Scientist: An arginine on one of the target's helices stands out at this site, right beside a hydrophobic patch. The target is a Mur ligase N-terminal catalytic domain-containing protein from a Chloroflexota bacterium, and the binder is a nanobody, numbered sequentially.

Target: MRLDELARGAGAVLEGDPEVEITGIAYDSRRVSPGDLFVAVHGLHVDGHHYVGDAVAKGAAAIALERRVEVPKGVAVLRMPSTRIGLAELSAEFYGPVR

Starting nanobody: QVQLQESGGGLVQAGGSLRLSCAASGRTFSILQMGWFRQAPGKEREFVATVDWDDGSAVYADFVKGRFTLSRDNAKNMVYLQMNSLKPEDTAVYYCGAIVIDLDDPSGRVKFYWGQGTQVTVSS

This is the structural model for those sequences.
Amino acid sequence: MRLDELARGAGAVLEGDPEVEITGIAYDSRRVSPGDLFVAVHGLHVDGHHYVGDAVAKGAAAIALERRVEVPKGVAVLRMPSTRIGLAELSAEFYGPVR
Amino acid sequence: QVQLQESGGGLVQAGGSLRLSCAASGRTFSILQMGWFRQAPGKEREFVATVDWDDGSAVYADFVKGRFTLSRDNAKNMVYLQMNSLKPEDTAVYYCGAIVIDLDDPSGRVKFYWGQGTQVTVSS
């Protein structure tokens, strides 16, 4: 799925290449696969925003963020007010056709 | 695979209340979030609310904050949406949605499942 289609479906602001191909969604930086959109979620004990560099190193094709953090040069970013809501909206959009 | 079964929809007058329920069933899955979307005729589906399965905290879309309360029951794999002070604008099909990890999938990628939807109609 193209990144711009995901961004529009989730109401996110896209920075970078709109034609990036997304092949999966990851929230855990330790389990990112090449082509994943990594969604940085601030959980109970871990804030995913601290692991953007790790996610990119594992092959994340794009990063979704709710606040400003350092992002490796040339990596597309989706910006949104809440990545908890965004994970739900992005997952619904990416997997929605199965209903 | 995961199946979601919704219940609790119906017809109610403006100012009234309804409680929606959704149960997740299936094998070899772990829930990350469960919640609700809605879709009115001729409109795009919109996010309503979601609850984090670990700590039970919920977040809501701006238009429903204060009127709706989302809660979960870990033991039953269920969520409940208590909808109070209903308005005609809340009329929609309400869909349960779940973000899960398939325990048989080593990639750690999330999956998403929809319920069938339950109609909520609010008369003025």

Colleague: That is the target's Arg84, which the nanobody's CDR2 meets. Framework residues cover the same helix, while CDR3 reaches the target's loops around Ile25 and Asp36. All structures here are computed, and each change in binding is a model's estimate rather than a measurement.

Scientist: What does G108D+R109W do in CDR3?

Colleague: It gives a large predicted loss. Arg109 forms a salt bridge with the target's Asp36, whereas tryptophan lies against the target's Tyr27 and Arg31. Asp108 finds no stable partner. Losing the charge pair may matter, though either substitution could be responsible.

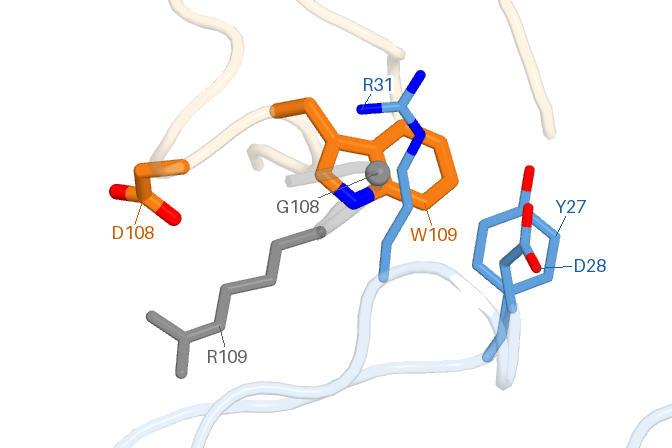
G108D+R109W near the target's Tyr27, Asp28 and Arg31, with the old binder overlaid on the new pose, old side chains gray, new ones orange and target residues blue. The close-ups each come from a single predicted structure, whose polar contacts are dashed; the description keeps to bonds found in a majority of the models.

Scientist: And S57R+R109Y, in CDR2 and CDR3?

Colleague: This variant scores below the start. Ser57's hydrogen bonds to the target's Arg84 give way to a probably repulsive like charge. Tyr109 rests on the target's Ser33, without the Asp36 bridge.

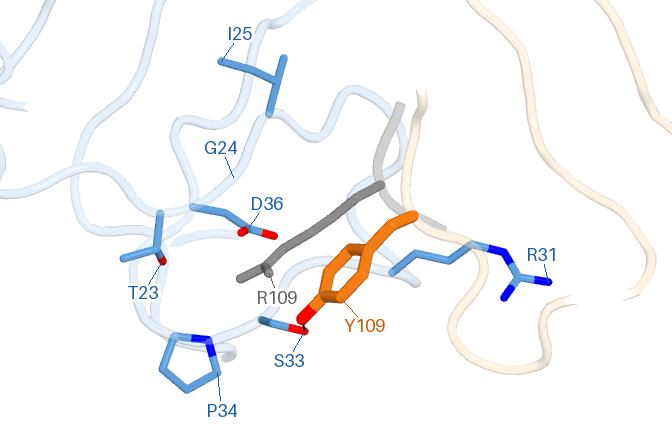
R109Y near the target's Ser33, Pro34 and Asp36.

Scientist: How about V59L+K111W, in the same loops?

Colleague: The prediction hardly moves. Leu59 covers the target's Arg84 and Ile85 as valine does. Trp111 adds packing against the target's Tyr95, but the extra bulk brings no evident net benefit.

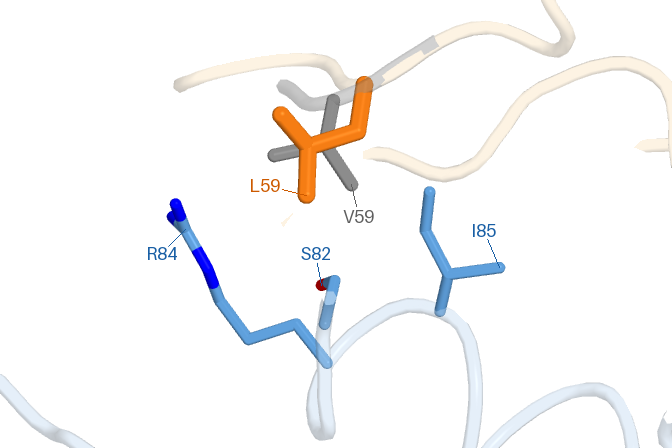
V59L beside the target's Arg84 and Ile85.

Scientist: What about D52E in CDR2, with R109H?

Colleague: It scores level with the start. Either acid at 52 only grazes the target's Arg84. His109 hydrogen-bonds to the target's Asp36, suggesting that a polar partner can stand in for the salt bridge.

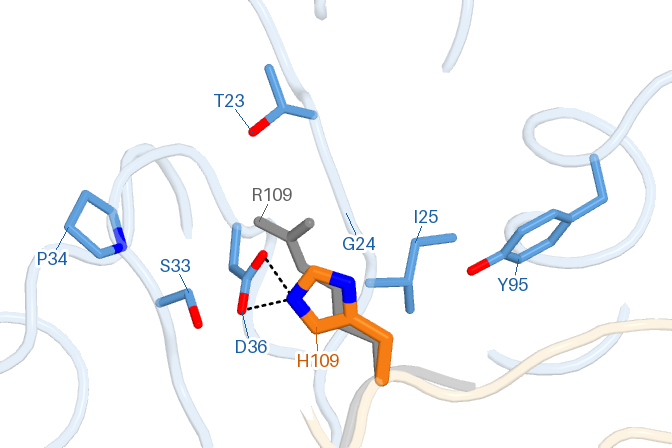
R109H near the target's Gly24 and Asp36.

Scientist: And G108Q+F112T, both in CDR3?

Colleague: That is predicted to destabilize the complex. Phe112 spans the target's Ser91, Ala92 and Tyr95, and the smaller threonine loses Ala92, probably leaving that surface underfilled. Gln108, like glycine, makes little contact.

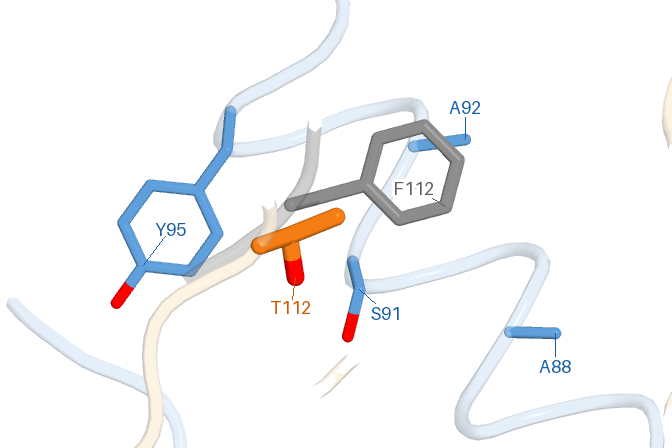
F112T by the target's Ser91, Ala92 and Tyr95.

Scientist: What follows from T50Y in CDR2 and S107Q in CDR3?

Colleague: A steep predicted loss. Tyr50 adds packing on the target's Arg84 and Ile85, but framework Phe37 and Phe47 lose contact with the target's Glu89 and Ala88, respectively. The ring may crowd the helix. Position 107 stays peripheral.

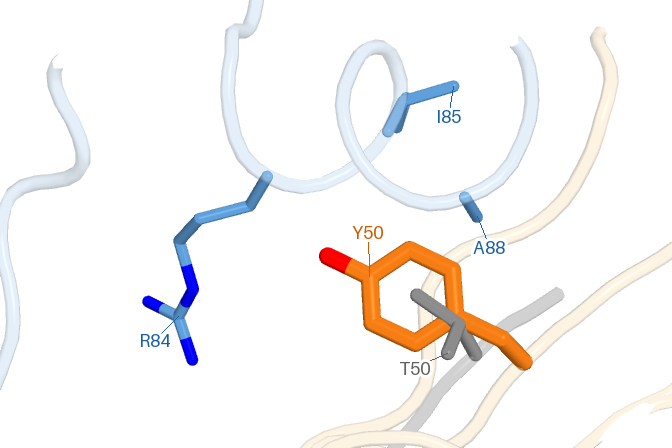
T50Y by the target's Arg84, Ile85 and Ala88.

Scientist: How does V59P+F112W fare?

Colleague: It scores far below the start. Both positions keep their partners, so the contacts don't explain it. Proline might strain its strand, or tryptophan might fit poorly.

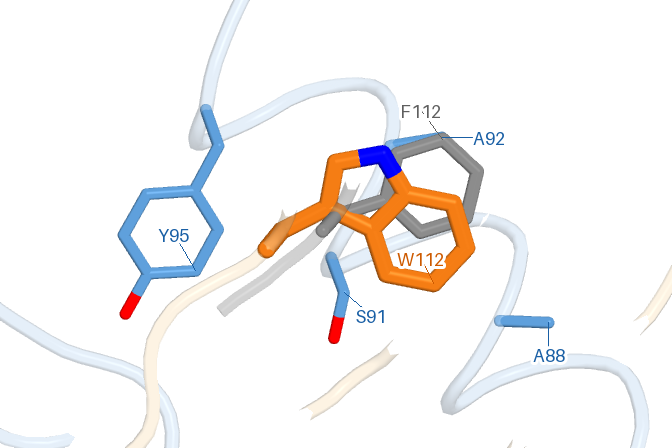
F112W by the target's Ser91, Ala92 and Tyr95.

Scientist: And S57A, with L103D in CDR3?

Colleague: A predicted gain, making this the working design. Ala57 gives up serine's hydrogen bonds to the target's Arg84, while the binder's Asp55 gains a salt bridge to it. That bridge also appears in the S57R variant, so removing serine may free Arg84 to pair. Position 103 has no stable contact either way, but its contribution can't be excluded.

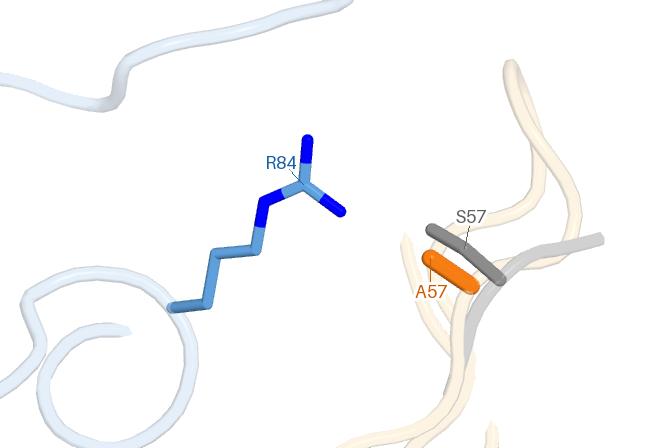
S57A beside the target's Arg84.

Scientist: What does L32I+I99V do, in CDR1 and CDR3?

Colleague: It is predicted to stabilize the complex further and becomes the working design. Ile32 keeps leucine's contact with the target's Tyr27. Val99 retains the target's Leu87 but releases Ala88 and Ser91, while the binder's Gln33 gains packing on Leu87 and a hydrogen bond to Ala88's backbone. Perhaps the shorter side chain lets Gln33 settle closer.

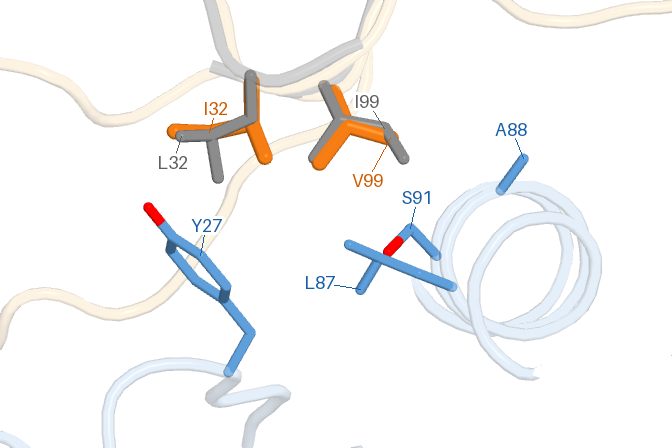
L32I+I99V near the target's Tyr27, Leu87, Ala88 and Ser91.

Scientist: And D55R+V99T on that background?

Colleague: The variant falls far below the working design in the predictions. Arg55 replaces the salt bridge to the target's Arg84 with a like charge. Thr99, valine's size but polar, loosens contact with the target's Leu87. Both plausibly hurt.

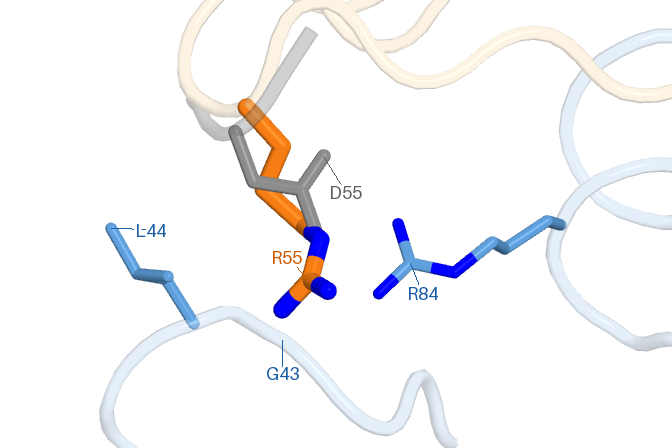
D55R near the target's Leu44 and Arg84.

Scientist: What about V99S+V110A, within CDR3?

Colleague: That brings a predicted loss. Ser99 no longer reaches the target's Leu87. Val110 lies against the target's Ile25 and makes backbone hydrogen bonds to Ile25 and Tyr95, all of which alanine loses. Both positions seem to need some hydrophobic bulk.

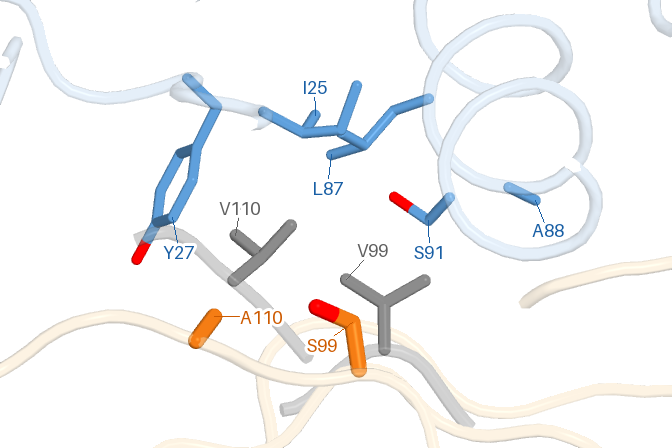
V99S+V110A near the target's Ile25, Tyr27 and Leu87.

Scientist: And I32T+S107T?

Colleague: Predicted binding is essentially unchanged. Thr32 keeps the packing on the target's Tyr27 and adds a hydrogen bond, but the binder's Gln33 loses its bond to Ala88, possibly an even trade. Thr107 stays at the fringe.

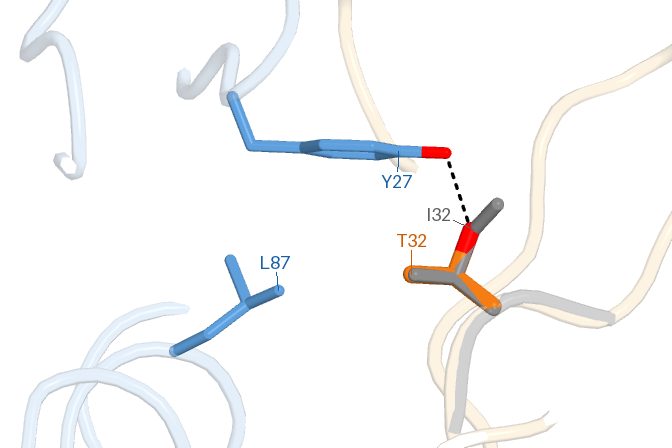
I32T near the target's Tyr27 and Leu87.

Scientist: How does T50M+D55N, in CDR2, compare?

Colleague: It scores well below the working design, a large loss. Neutral Asn55 forfeits the salt bridge to the target's Arg84 and the packing on Leu44. Met50 contacts the target's Ala88 while the binder's Phe47 loses it, as with Tyr50, again suggesting crowding.

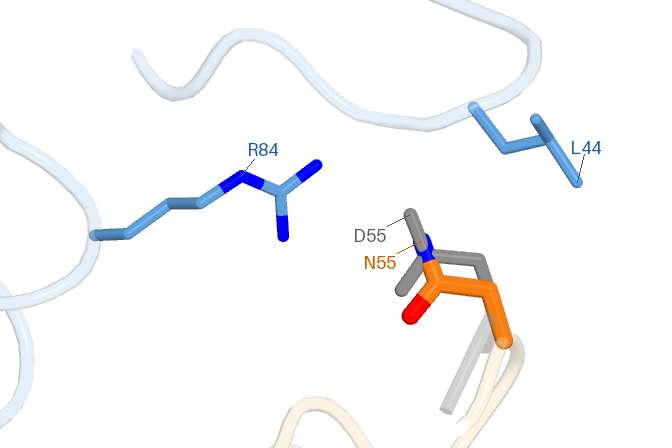
D55N near the target's Leu44 and Arg84.

Scientist: What about Q33N in CDR1, with R109P?

Colleague: It is predicted to destabilize the complex sharply. Asn33, a carbon shorter, loses glutamine's hydrogen bonds to the backbone of the target's Arg84 and Ala88. Pro109 has no donor to replace arginine's bonds to the target's Thr23, Pro34 and Asp36.

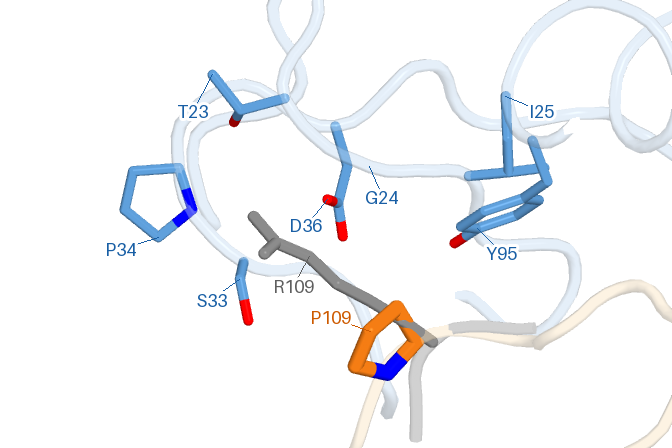
R109P near the target's Thr23, Ile25, Pro34 and Asp36.

Scientist: And D52I+V110L?

Colleague: The prediction is a loss. In the working design Asp52 also forms a salt bridge with the target's Arg84, which isoleucine can only lean on. Leu110 reaches the target's Tyr27 but loses the backbone pairing with Ile25, perhaps because its shape shifts the loop.

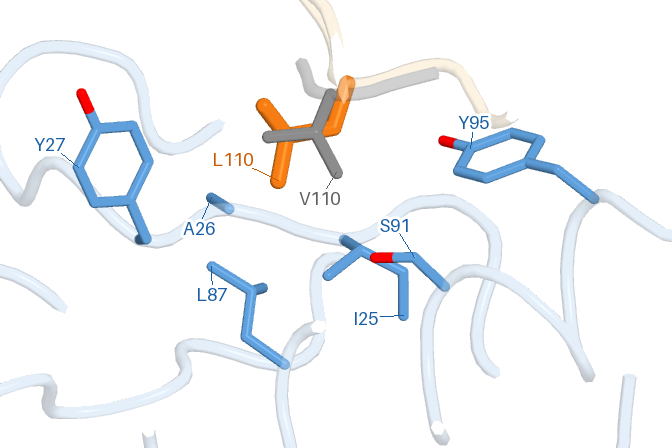
V110L near the target's Ile25, Tyr27 and Tyr95.

Scientist: What comes of V99H+P106V in CDR3?

Colleague: A heavy predicted loss. His99 keeps the target's Leu87 and adds a hydrogen bond to Ser91, but the binder's Gln33 loses its bond to Ala88. The ring may be too bulky there. Position 106 has no lasting contact, though removing proline could loosen the loop.

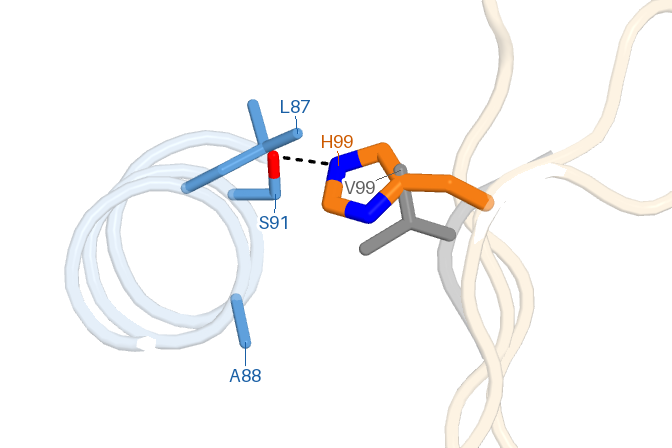
V99H by the target's Leu87, Ala88 and Ser91.

Scientist: And D52E, with I101Y in CDR3?

Colleague: This scores above the working design and replaces it. Ile101 only brushes the target's Tyr27, whereas tyrosine packs against Tyr27 and Arg31 and hydrogen-bonds to Asp28's backbone. Glu52 trades its salt bridge for a hydrogen bond to Tyr27, still touching Arg84. The earlier D52E variant scores level, which hints at Tyr101, but neither substitution appears alone.

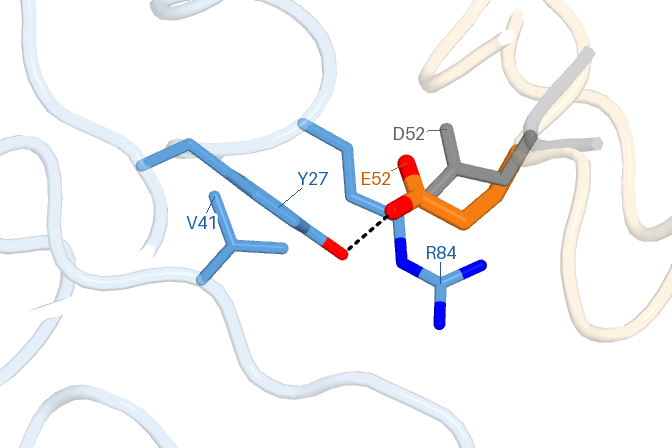
D52E near the target's Tyr27, Val41 and Arg84.

Scientist: Which design is best overall?

Colleague: That one, carrying L32I+D52E+S57A+I99V+I101Y+L103D. It scores far above the start, and its interface is predicted with confidence.

Final nanobody: QVQLQESGGGLVQAGGSLRLSCAASGRTFSIIQMGWFRQAPGKEREFVATVEWDDGAAVYADFVKGRFTLSRDNAKNMVYLQMNSLKPEDTAVYYCGAVVYDDDDPSGRVKFYWGQGTQVTVSS

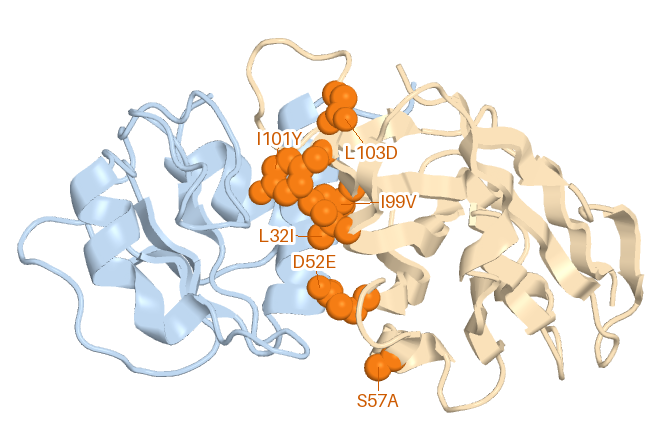
The final complex, with the target pale blue, the binder pale orange and side chains that differ from the start as orange spheres.

Scientist: So what does this target want from a binder?

Colleague: Around the target's Arg84, the predictions favor acids at binder positions 55 and 52, with a small residue at 57. Along that helix they favor Gln33 for backbone hydrogen bonds, a compact hydrophobic Val99 against Leu87, and the aromatic cover of the binder's Phe37, Phe47, Phe112 and Trp114. At the target's loops, they favor Tyr101 against Tyr27, Val110 against Ile25, and arginine at 109 facing Asp36, with histidine apparently tolerated.

They disfavor positive charge near Arg84, bulk at 50, polar residues at 99, and side chains at 109 that leave Asp36 unpaired. Since the substitutions come in pairs, each of these preferences remains an inference.